User: A lysine in a loop near the C-terminus of enamine/imine deaminase is surrounded by an antibody Fv's CDR-H3. How is it held?
The target is: MKTIINTVNAPAAIGPYSQANLANGVLYISGQIPVDPATGKLVEGIEKETHQVMKNLEAILTEAGMTFKNVVKASIFLKSMDDFAVMNDIYASYLDAESFPARETVQVSCLPKNVDIEISMIAHQD
The starting Fv is: VH: QVQLVQSGAEVKKPGSSVKVSCKASGYSLTHFIFNWVRQAPGQGLEWMGRVIGHNGITDYAEKFKKRVTITADKSTSTAYMELSSLRSEDTAVYYCARESPDSFAFDYWGQGTLVTVSS VL: EIVLTQSPDFQSVTPKEKVTITCSANSALKEVYWYQQKPDQSPKLWVHGTSNLESGVPSRFSGSGSGTDFTLTINSLEAEDAATYYCHHGNDDLATFGGGTKVEIK

Predicted starting complex, target first:
Amino acid sequence: MKTIINTVNAPAAIGPYSQANLANGVLYISGQIPVDPATGKLVEGIEKETHQVMKNLEAILTEAGMTFKNVVKASIFLKSMDDFAVMNDIYASYLDAESFPARETVQVSCLPKNVDIEISMIAHQD
Amino acid sequence: QVQLVQSGAEVKKPGSSVKVSCKASGYSLTHFIFNWVRQAPGQGLEWMGRVIGHNGITDYAEKFKKRVTITADKSTSTAYMELSSLRSEDTAVYYCARESPDSFAFDYWGQGTLVTVSS
Amino acid sequence: EIVLTQSPDFQSVTPKEKVTITCSANSALKEVYWYQQKPDQSPKLWVHGTSNLESGVPSRFSGSGSGTDFTLTINSLEAEDAATYYCHHGNDDLATFGGGTKVEIK
């Protein structure tokens, strides 16, 4: 049995997906793009985009009673690897340096709404 | 399958208002973004505005901003476009269209609603 | 304000010949979309992301371009391709259409 996680503090699902699903203490978070949940609009520039994506992930984690310390896997998708250094610095600023999740970062040819970054996360309770 | 079904044709007098409805149906529609586009006889497509169905936020083309009101009713999956102070040049087919979740393309269109403004 | 200028407004083309439709923007765009509209019908999304054909669109169609200049091409015109074609660009704030290009069989 899964529990659908939904919060107004992250972008609403506008397609056939949930913001996240919680099953057996494991939270599976849909890939977040840099939409501001208050306006429903994209933010611009990799620096602001990465902050917005991390805030969206944090809001979903919080709704599930978790924090970034619970995250065990992050998947990062970039439109361009030229953005890696800026993305990486901001991403790290939301995390505990002694407890980083497993991670992949890849360049892709296109992301939804033609954004520069998308991040998904898997988190474990406890 | 997404379907957009619009209300029927209307005949209006100058100075009045018209409200066109667009009902969305389909398996995956829980939240949607509706766009309104009109086409005068023999003319091209003209974007009027949009509404984000989840939160009711709108953006209007500057040409229509003072006369158009676009709304959404999430509980019925229906968008509405109301155009006030009608003139003869507002005679057109009015379309609703869904903005794709993956891009800004309009991937599904309603059948169109003919609005005729005459005295 | 983004303005899309389509050229030509009208083409009458012999069957099996090539049709080229251009869409020029007054500023650089990430991508455009193309629509086909037949008389008395709603527009249909034909090409998304500049070059990606929608399902059911014949392979004789192609989209291309970048920056300010975009093209829809029909490399061998068929009778059923007679229609009006529109380019479109959108973002979070607005959408805009080109003026359209009517394609007829000569």
């Amino acid at each position: 049995m899964k529990t659908i996680i939904n919060t107004v503090n992250a972008p609403a699902a506008i397609g056939p997906y949930s913001q996240a699903n919680l099953a057996n203490g494991v939270l599976y978070i849909s890939g977040q793009i840099p939409v501001d949940p208050a306006t429903g609009k994209l933010v611009e520039g990799i620096e602001k985009e990465t902050h917005q994506v991390m805030k969206n992930l944090e809001a979903i984690l919080t709704e599930a009673g978790m924090t970034f310390k619970n995250v065990v896997k992050a998947s990062i998708f970039l439109k361009s690897m030229d953005d890696f250094a800026v993305m990486n610095d901001i991403y790290a600023s939301y995390l505990d340096a002694e407890s980083f999740p497993a991670r992949e970062t890849v360049q892709v040819s296109c992301l939804p709404k033609n954004v520069d970054i998308e991040i998904s996360m898997i988190a474990h309770q406890d | 399958q997404v379907q957009l079904v619009q209300s029927g044709a209307e005949v209006k007098k100058p100075g009045s208002s018209v409200k066109v409805s667009c009902k969305a149906s389909g398996y995956s529609l829980t939240h949607f973004i509706f766009n309104w586009v009109r086409q005068a006889p023999g003319q091209g497509l003209e974007w009027m505005g949009r509404v984000i169905g989840h939160n009711g936020i709108t953006d209007y083309a500057e040409k229509f901003k003072k006369r158009v009101t676009i709304t959404a009713d999430k509980s019925t999956s229906t968008a509405y476009m109301e155009l006030s102070s009608l003139r003869s040049e507002d005679t057109a087919v009015y379309y609703c269209a869904r903005e794709s979740p993956d891009s800004f393309a309009f991937d599904y269109w309603g059948q169109g609603t003919l609005v005729t403004v005459s005295s | 304000e983004i303005v899309l200028t389509q050229s030509p407004d009208f083409q009458s083309v012999t069957p099996k010949e090539k049709v080229t439709i251009t869409c020029s923007a007054n500023s650089a765009l990430k991508e455009v979309y193309w629509y086909q509209q037949k008389p008395d019908q709603s527009p249909k999304l034909w090409v998304h992301g500049t070059s990606n054909l929608e399902s059911g669109v014949p392979s004789r169609f192609s989209g291309s371009g970048s920056g300010t200049d975009f093209t829809l091409t029909i490399n061998s015109l068929e009778a059923e391709d007679a229609a009006t074609y529109y380019c479109h660009h959108g973002n979070d704030d607005l959408a805009t259409f080109g003026g359209g290009t009517k394609v007829e069989i000569k």

Model: That lysine, target K113, forms a salt bridge with heavy-chain (HC) E99, hydrogen-bonds with the backbone of HC S100, D102 and S103, and lies against HC F104. Another target lysine, K41, pairs with HC D59 and light-chain (LC) D93, while CDR-H1 and CDR-H2 touch target A12 to I14. Numbering runs sequentially along each chain. All structures and binding effects here are computed, not measured.

User: What happens with HC H54E and LC D92S?

Model: This mutant is predicted to boost binding greatly and becomes the parent. In CDR-H2, E54 rests on target A12, as the histidine does. In CDR-L3, the smaller, neutral serine gives up packing against target L42 but keeps the hydrogen bond to its backbone, and gains a backbone hydrogen bond with target K41. That may help, though the two mutations share the credit.

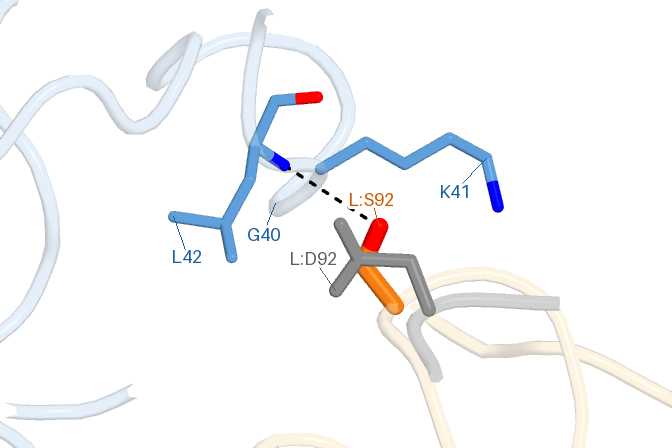
LC D92S beside target G40, K41 and L42, with the old side chain gray, the new one orange and target residues blue. Only one of the repeated predictions is pictured each time, with dashes for its possible hydrogen bonds; the description keeps to bonds found in a majority of the models.

User: And HC S100T with LC D93N?

Model: Predicted binding is essentially unchanged, so the parent stays. Threonine preserves the backbone bond to target K113, and asparagine replaces the salt bridge to target K41 with a hydrogen bond. A neutral polar partner may suffice there, perhaps because HC D59 also supplies negative charge.

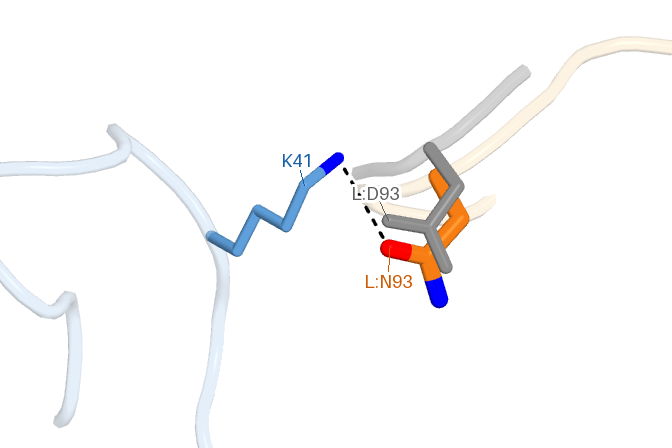
LC D93N next to target K41.

User: What about LC N91D and L94Q?

Model: They are predicted to improve binding, and both carry forward. Neither CDR-L3 position touches the target consistently, before or after, so the contacts don't explain the gain.

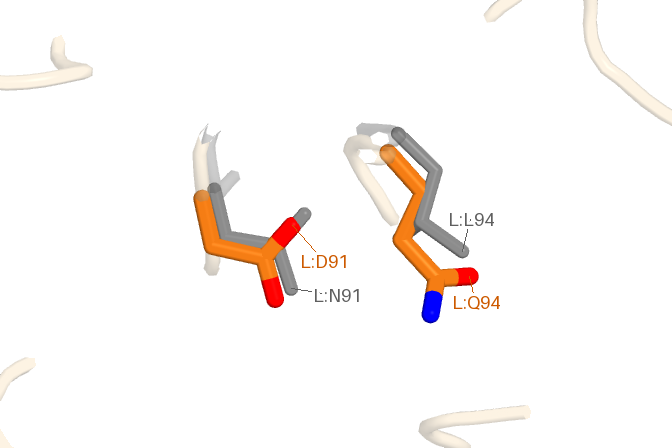
LC N91D and L94Q, with no target residue close enough to draw.

User: How do HC S100A and D102R fare?

Model: The pair is predicted to impair binding severely and is dropped. Both parent residues hold target K113 through their backbone, but the mutant has no reliable placement. Swapping an acid for arginine near a lysine could cause repulsion, although losing the serine hydroxyl may also matter.

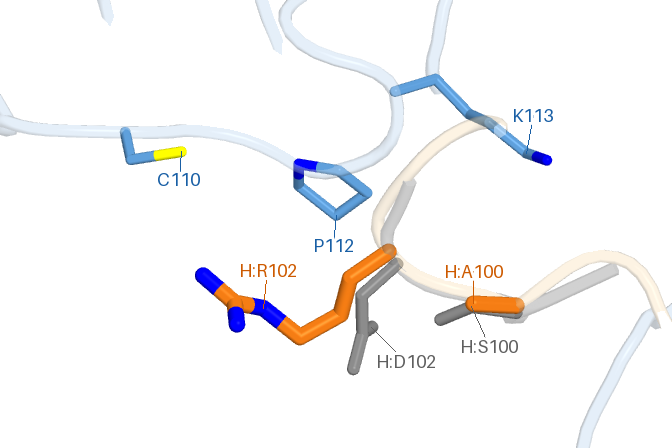
HC D102R and S100A near target C110, P112 and K113.

User: What do HC I57M and S103Y do?

Model: They are predicted to diminish binding sharply, so the parent stands. M57 still touches target T39, and Y103 retains the backbone bond to target K113. LC D93 gains packing against target K41, but HC P101 loses contact with target I14. The bulky tyrosine may displace CDR-H3, though the methionine cannot be excluded.

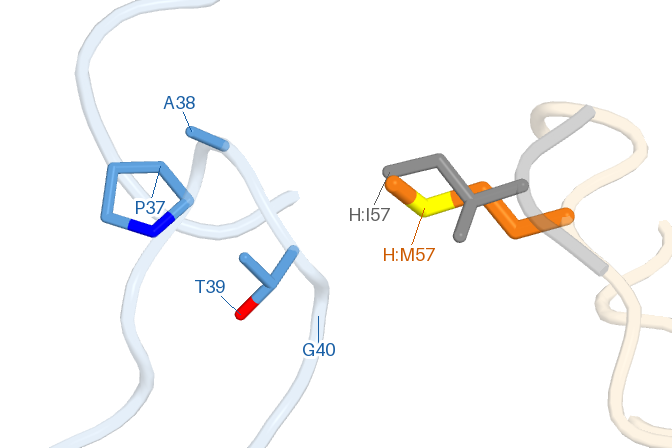
HC I57M beside target P37, A38, T39 and G40.

User: Take HC E54M with D59W.

Model: This mutant is predicted to impair binding and is set aside. M54 stays against target A12. Tryptophan lies against target K41 but cannot form the aspartate's salt bridge, and LC S92 loses its backbone bond to that lysine, while LC D93 gains packing there. Nonpolar contact seems a poor substitute for these acids.

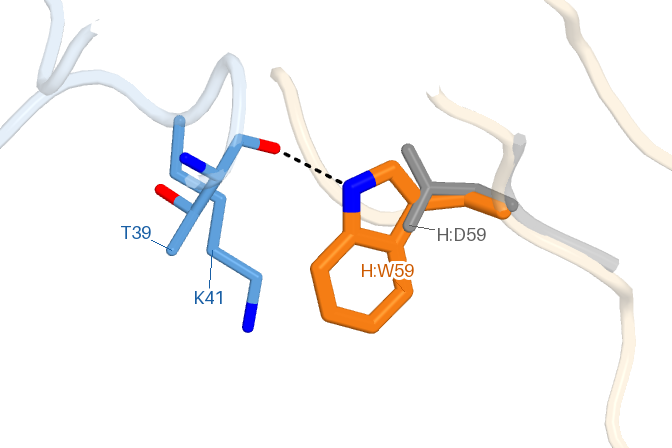
HC D59W near target T39 and K41.

User: What follows from HC P101L and LC S92Y?

Model: Together they are predicted to diminish binding greatly, and neither is kept. In the parent, the proline touches target I14 and the serine sits against the target's K41 and L42 backbone. The mutant's position is uncertain. Leucine may loosen CDR-H3, or tyrosine may crowd the target loop.

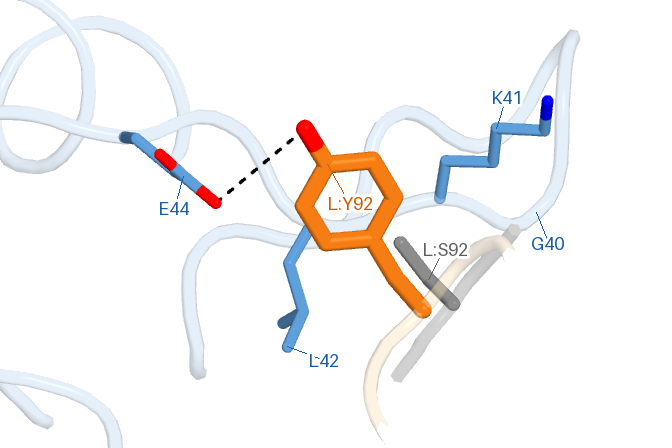
LC S92Y beside target G40, K41, L42 and E44.

User: And HC P101L alongside HC E99Q?

Model: That combination is predicted to impair binding badly and is discarded. No dependable arrangement emerges. Glutamine lacks the charge for the salt bridge to target K113, a plausible cost, but the leucine replacing the proline at target I14 could equally be responsible.

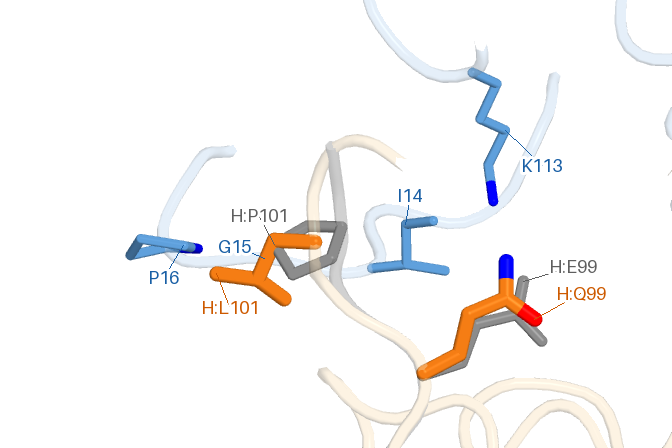
HC P101L and E99Q near target I14, G15, P16 and K113.

User: How about HC P101V and F104I?

Model: These are predicted to diminish binding steeply, leaving the parent in place. The parent's F104 spans target L42 and K113, and isoleucine lacks that broad, flat ring. Valine also removes the proline's backbone constraint beside target I14. With no trustworthy model of the complex, either explanation is tentative.

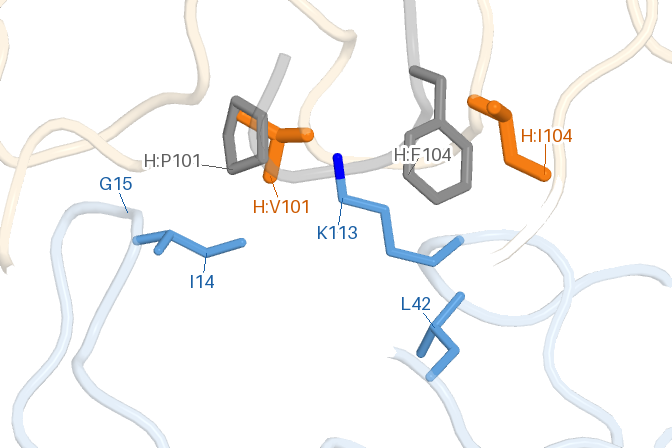
HC P101V and F104I near target I14, G15, L42 and K113.

User: What comes of HC F34Y, HC P101D and LC G90A?

Model: The trio is predicted to boost binding and gives the new parent. HC 101 shifts its contact from target I14 to G15. In CDR-H1, Y27 now meets target P16 and S28 hydrogen-bonds to the target's G15 backbone, while LC S92 loses its backbone bond to target K41. HC 34 and LC 90 make no lasting target contact in either form. A small polar aspartate may let CDR-H1 settle closer, but its share isn't isolated.

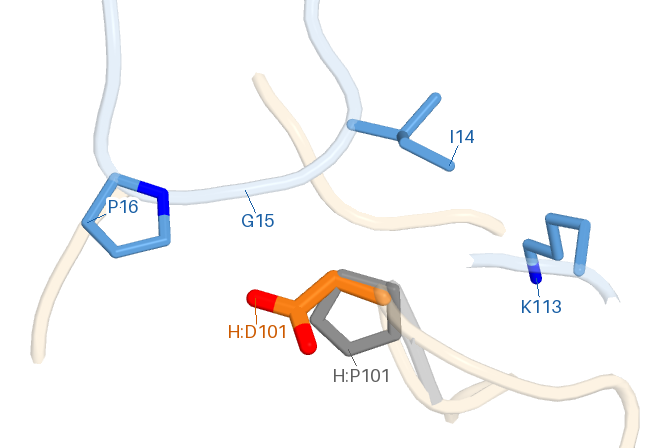
HC P101D beside target I14, G15, P16 and K113.

User: What if HC E54H and D101P restore the starting residues?

Model: The reversal is predicted to impair binding heavily, so E54 and D101 remain. H54 no longer holds contact with target A12, and proline returns from target G15 to I14. HC S28 and H31 lose their bonds to the G15 backbone, and H31 leaves target A13. At least one reverted position apparently supports CDR-H1's grip.

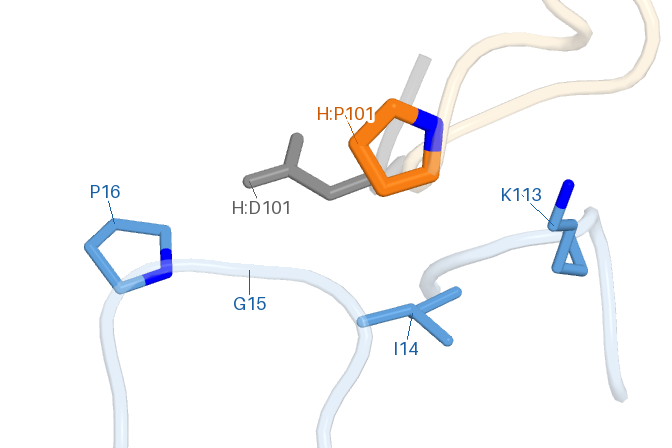
HC D101P near target I14, G15, P16 and K113.

User: What is the effect of HC H31E with E54M?

Model: They are predicted to diminish binding drastically and are not retained. The parent's H31 covers target A13 to G15 and hydrogen-bonds to the G15 backbone, whereas glutamate only grazes A13 and I14. HC S28 loses its G15 bond too, while M54 keeps contact with target A12. Histidine offers a ring and a hydrogen-bond donor, and glutamate neither, which may account for part of the loss.

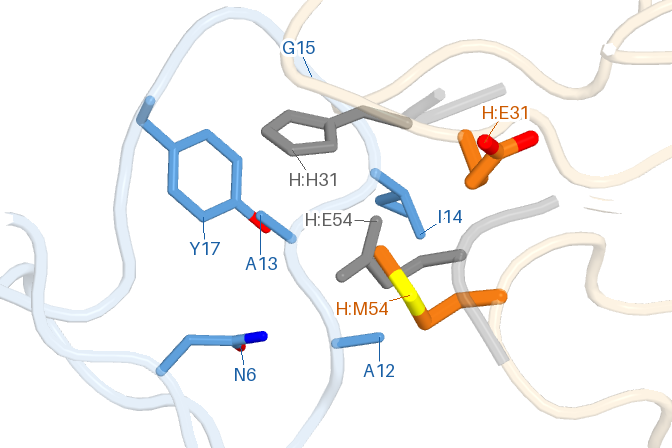
HC H31E and E54M near target N6, A12, A13, I14, G15 and Y17.

User: And HC E99W with D101W?

Model: This mutant is predicted to impair binding profoundly, and the parent is retained. It cannot be placed with confidence. Tryptophans replace the acid paired with target K113 and the small residue against target G15, so lost charge and crowding are both plausible.

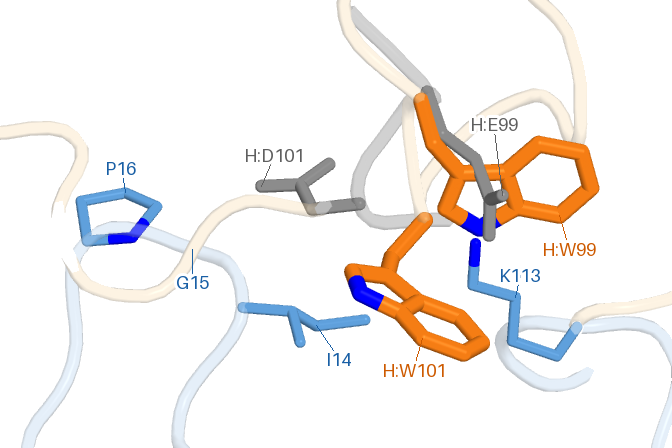
HC D101W and E99W laid onto the parent's pose, near target I14, G15, P16 and K113.

User: What about HC S28G and LC S92N?

Model: The pair is predicted to diminish binding and is not adopted. Glycine gives up the serine's bond to the target's G15 backbone and its contact with target P16. N92 keeps the serine's contacts with target K41 and L42 and adds packing against L42, so the missing HC hydroxyl seems the likelier cause.

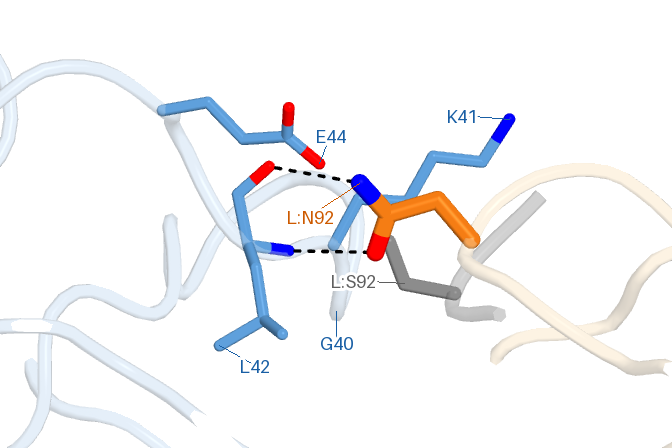
LC S92N beside target G40, K41, L42 and E44.

User: Which design is best overall?

Model: The one combining HC F34Y, H54E and P101D with LC G90A, N91D, D92S and L94Q. It is predicted to improve binding greatly over the start, with moderate confidence in the modelled interface.
Its sequence is: VH: QVQLVQSGAEVKKPGSSVKVSCKASGYSLTHFIYNWVRQAPGQGLEWMGRVIGENGITDYAEKFKKRVTITADKSTSTAYMELSSLRSEDTAVYYCARESDDSFAFDYWGQGTLVTVSS VL: EIVLTQSPDFQSVTPKEKVTITCSANSALKEVYWYQQKPDQSPKLWVHGTSNLESGVPSRFSGSGSGTDFTLTINSLEAEDAATYYCHHADSDQATFGGGTKVEIK

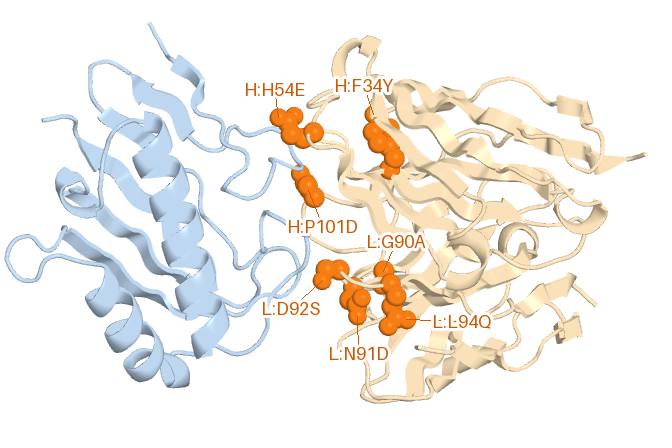
The final complex, with the target pale blue, the Fv pale orange and side chains differing from the start as orange spheres.

User: What does this target want from a binder?

Model: The predictions favor enclosing target K113 with an acid at HC 99, backbone hydrogen bonds from HC 100, 102 and 103, and an aromatic ring at HC 104. Along target A12 to P16, they favor HC Y27 for packing, S28 and H31 for backbone recognition, and acids at HC 54 and 101. Around target K41, they favor an acid at HC 59, a small serine at LC 92, and aspartate or asparagine at LC 93. HC I57 rests on target T39, and LC K30 pairs with target E44.

They disfavor added bulk or positive charge in CDR-H3, hydrophobic replacements for the interface acids, and removing CDR-H1's hydrogen-bond donors. Because the mutations come in combinations, each single-position preference remains an inference.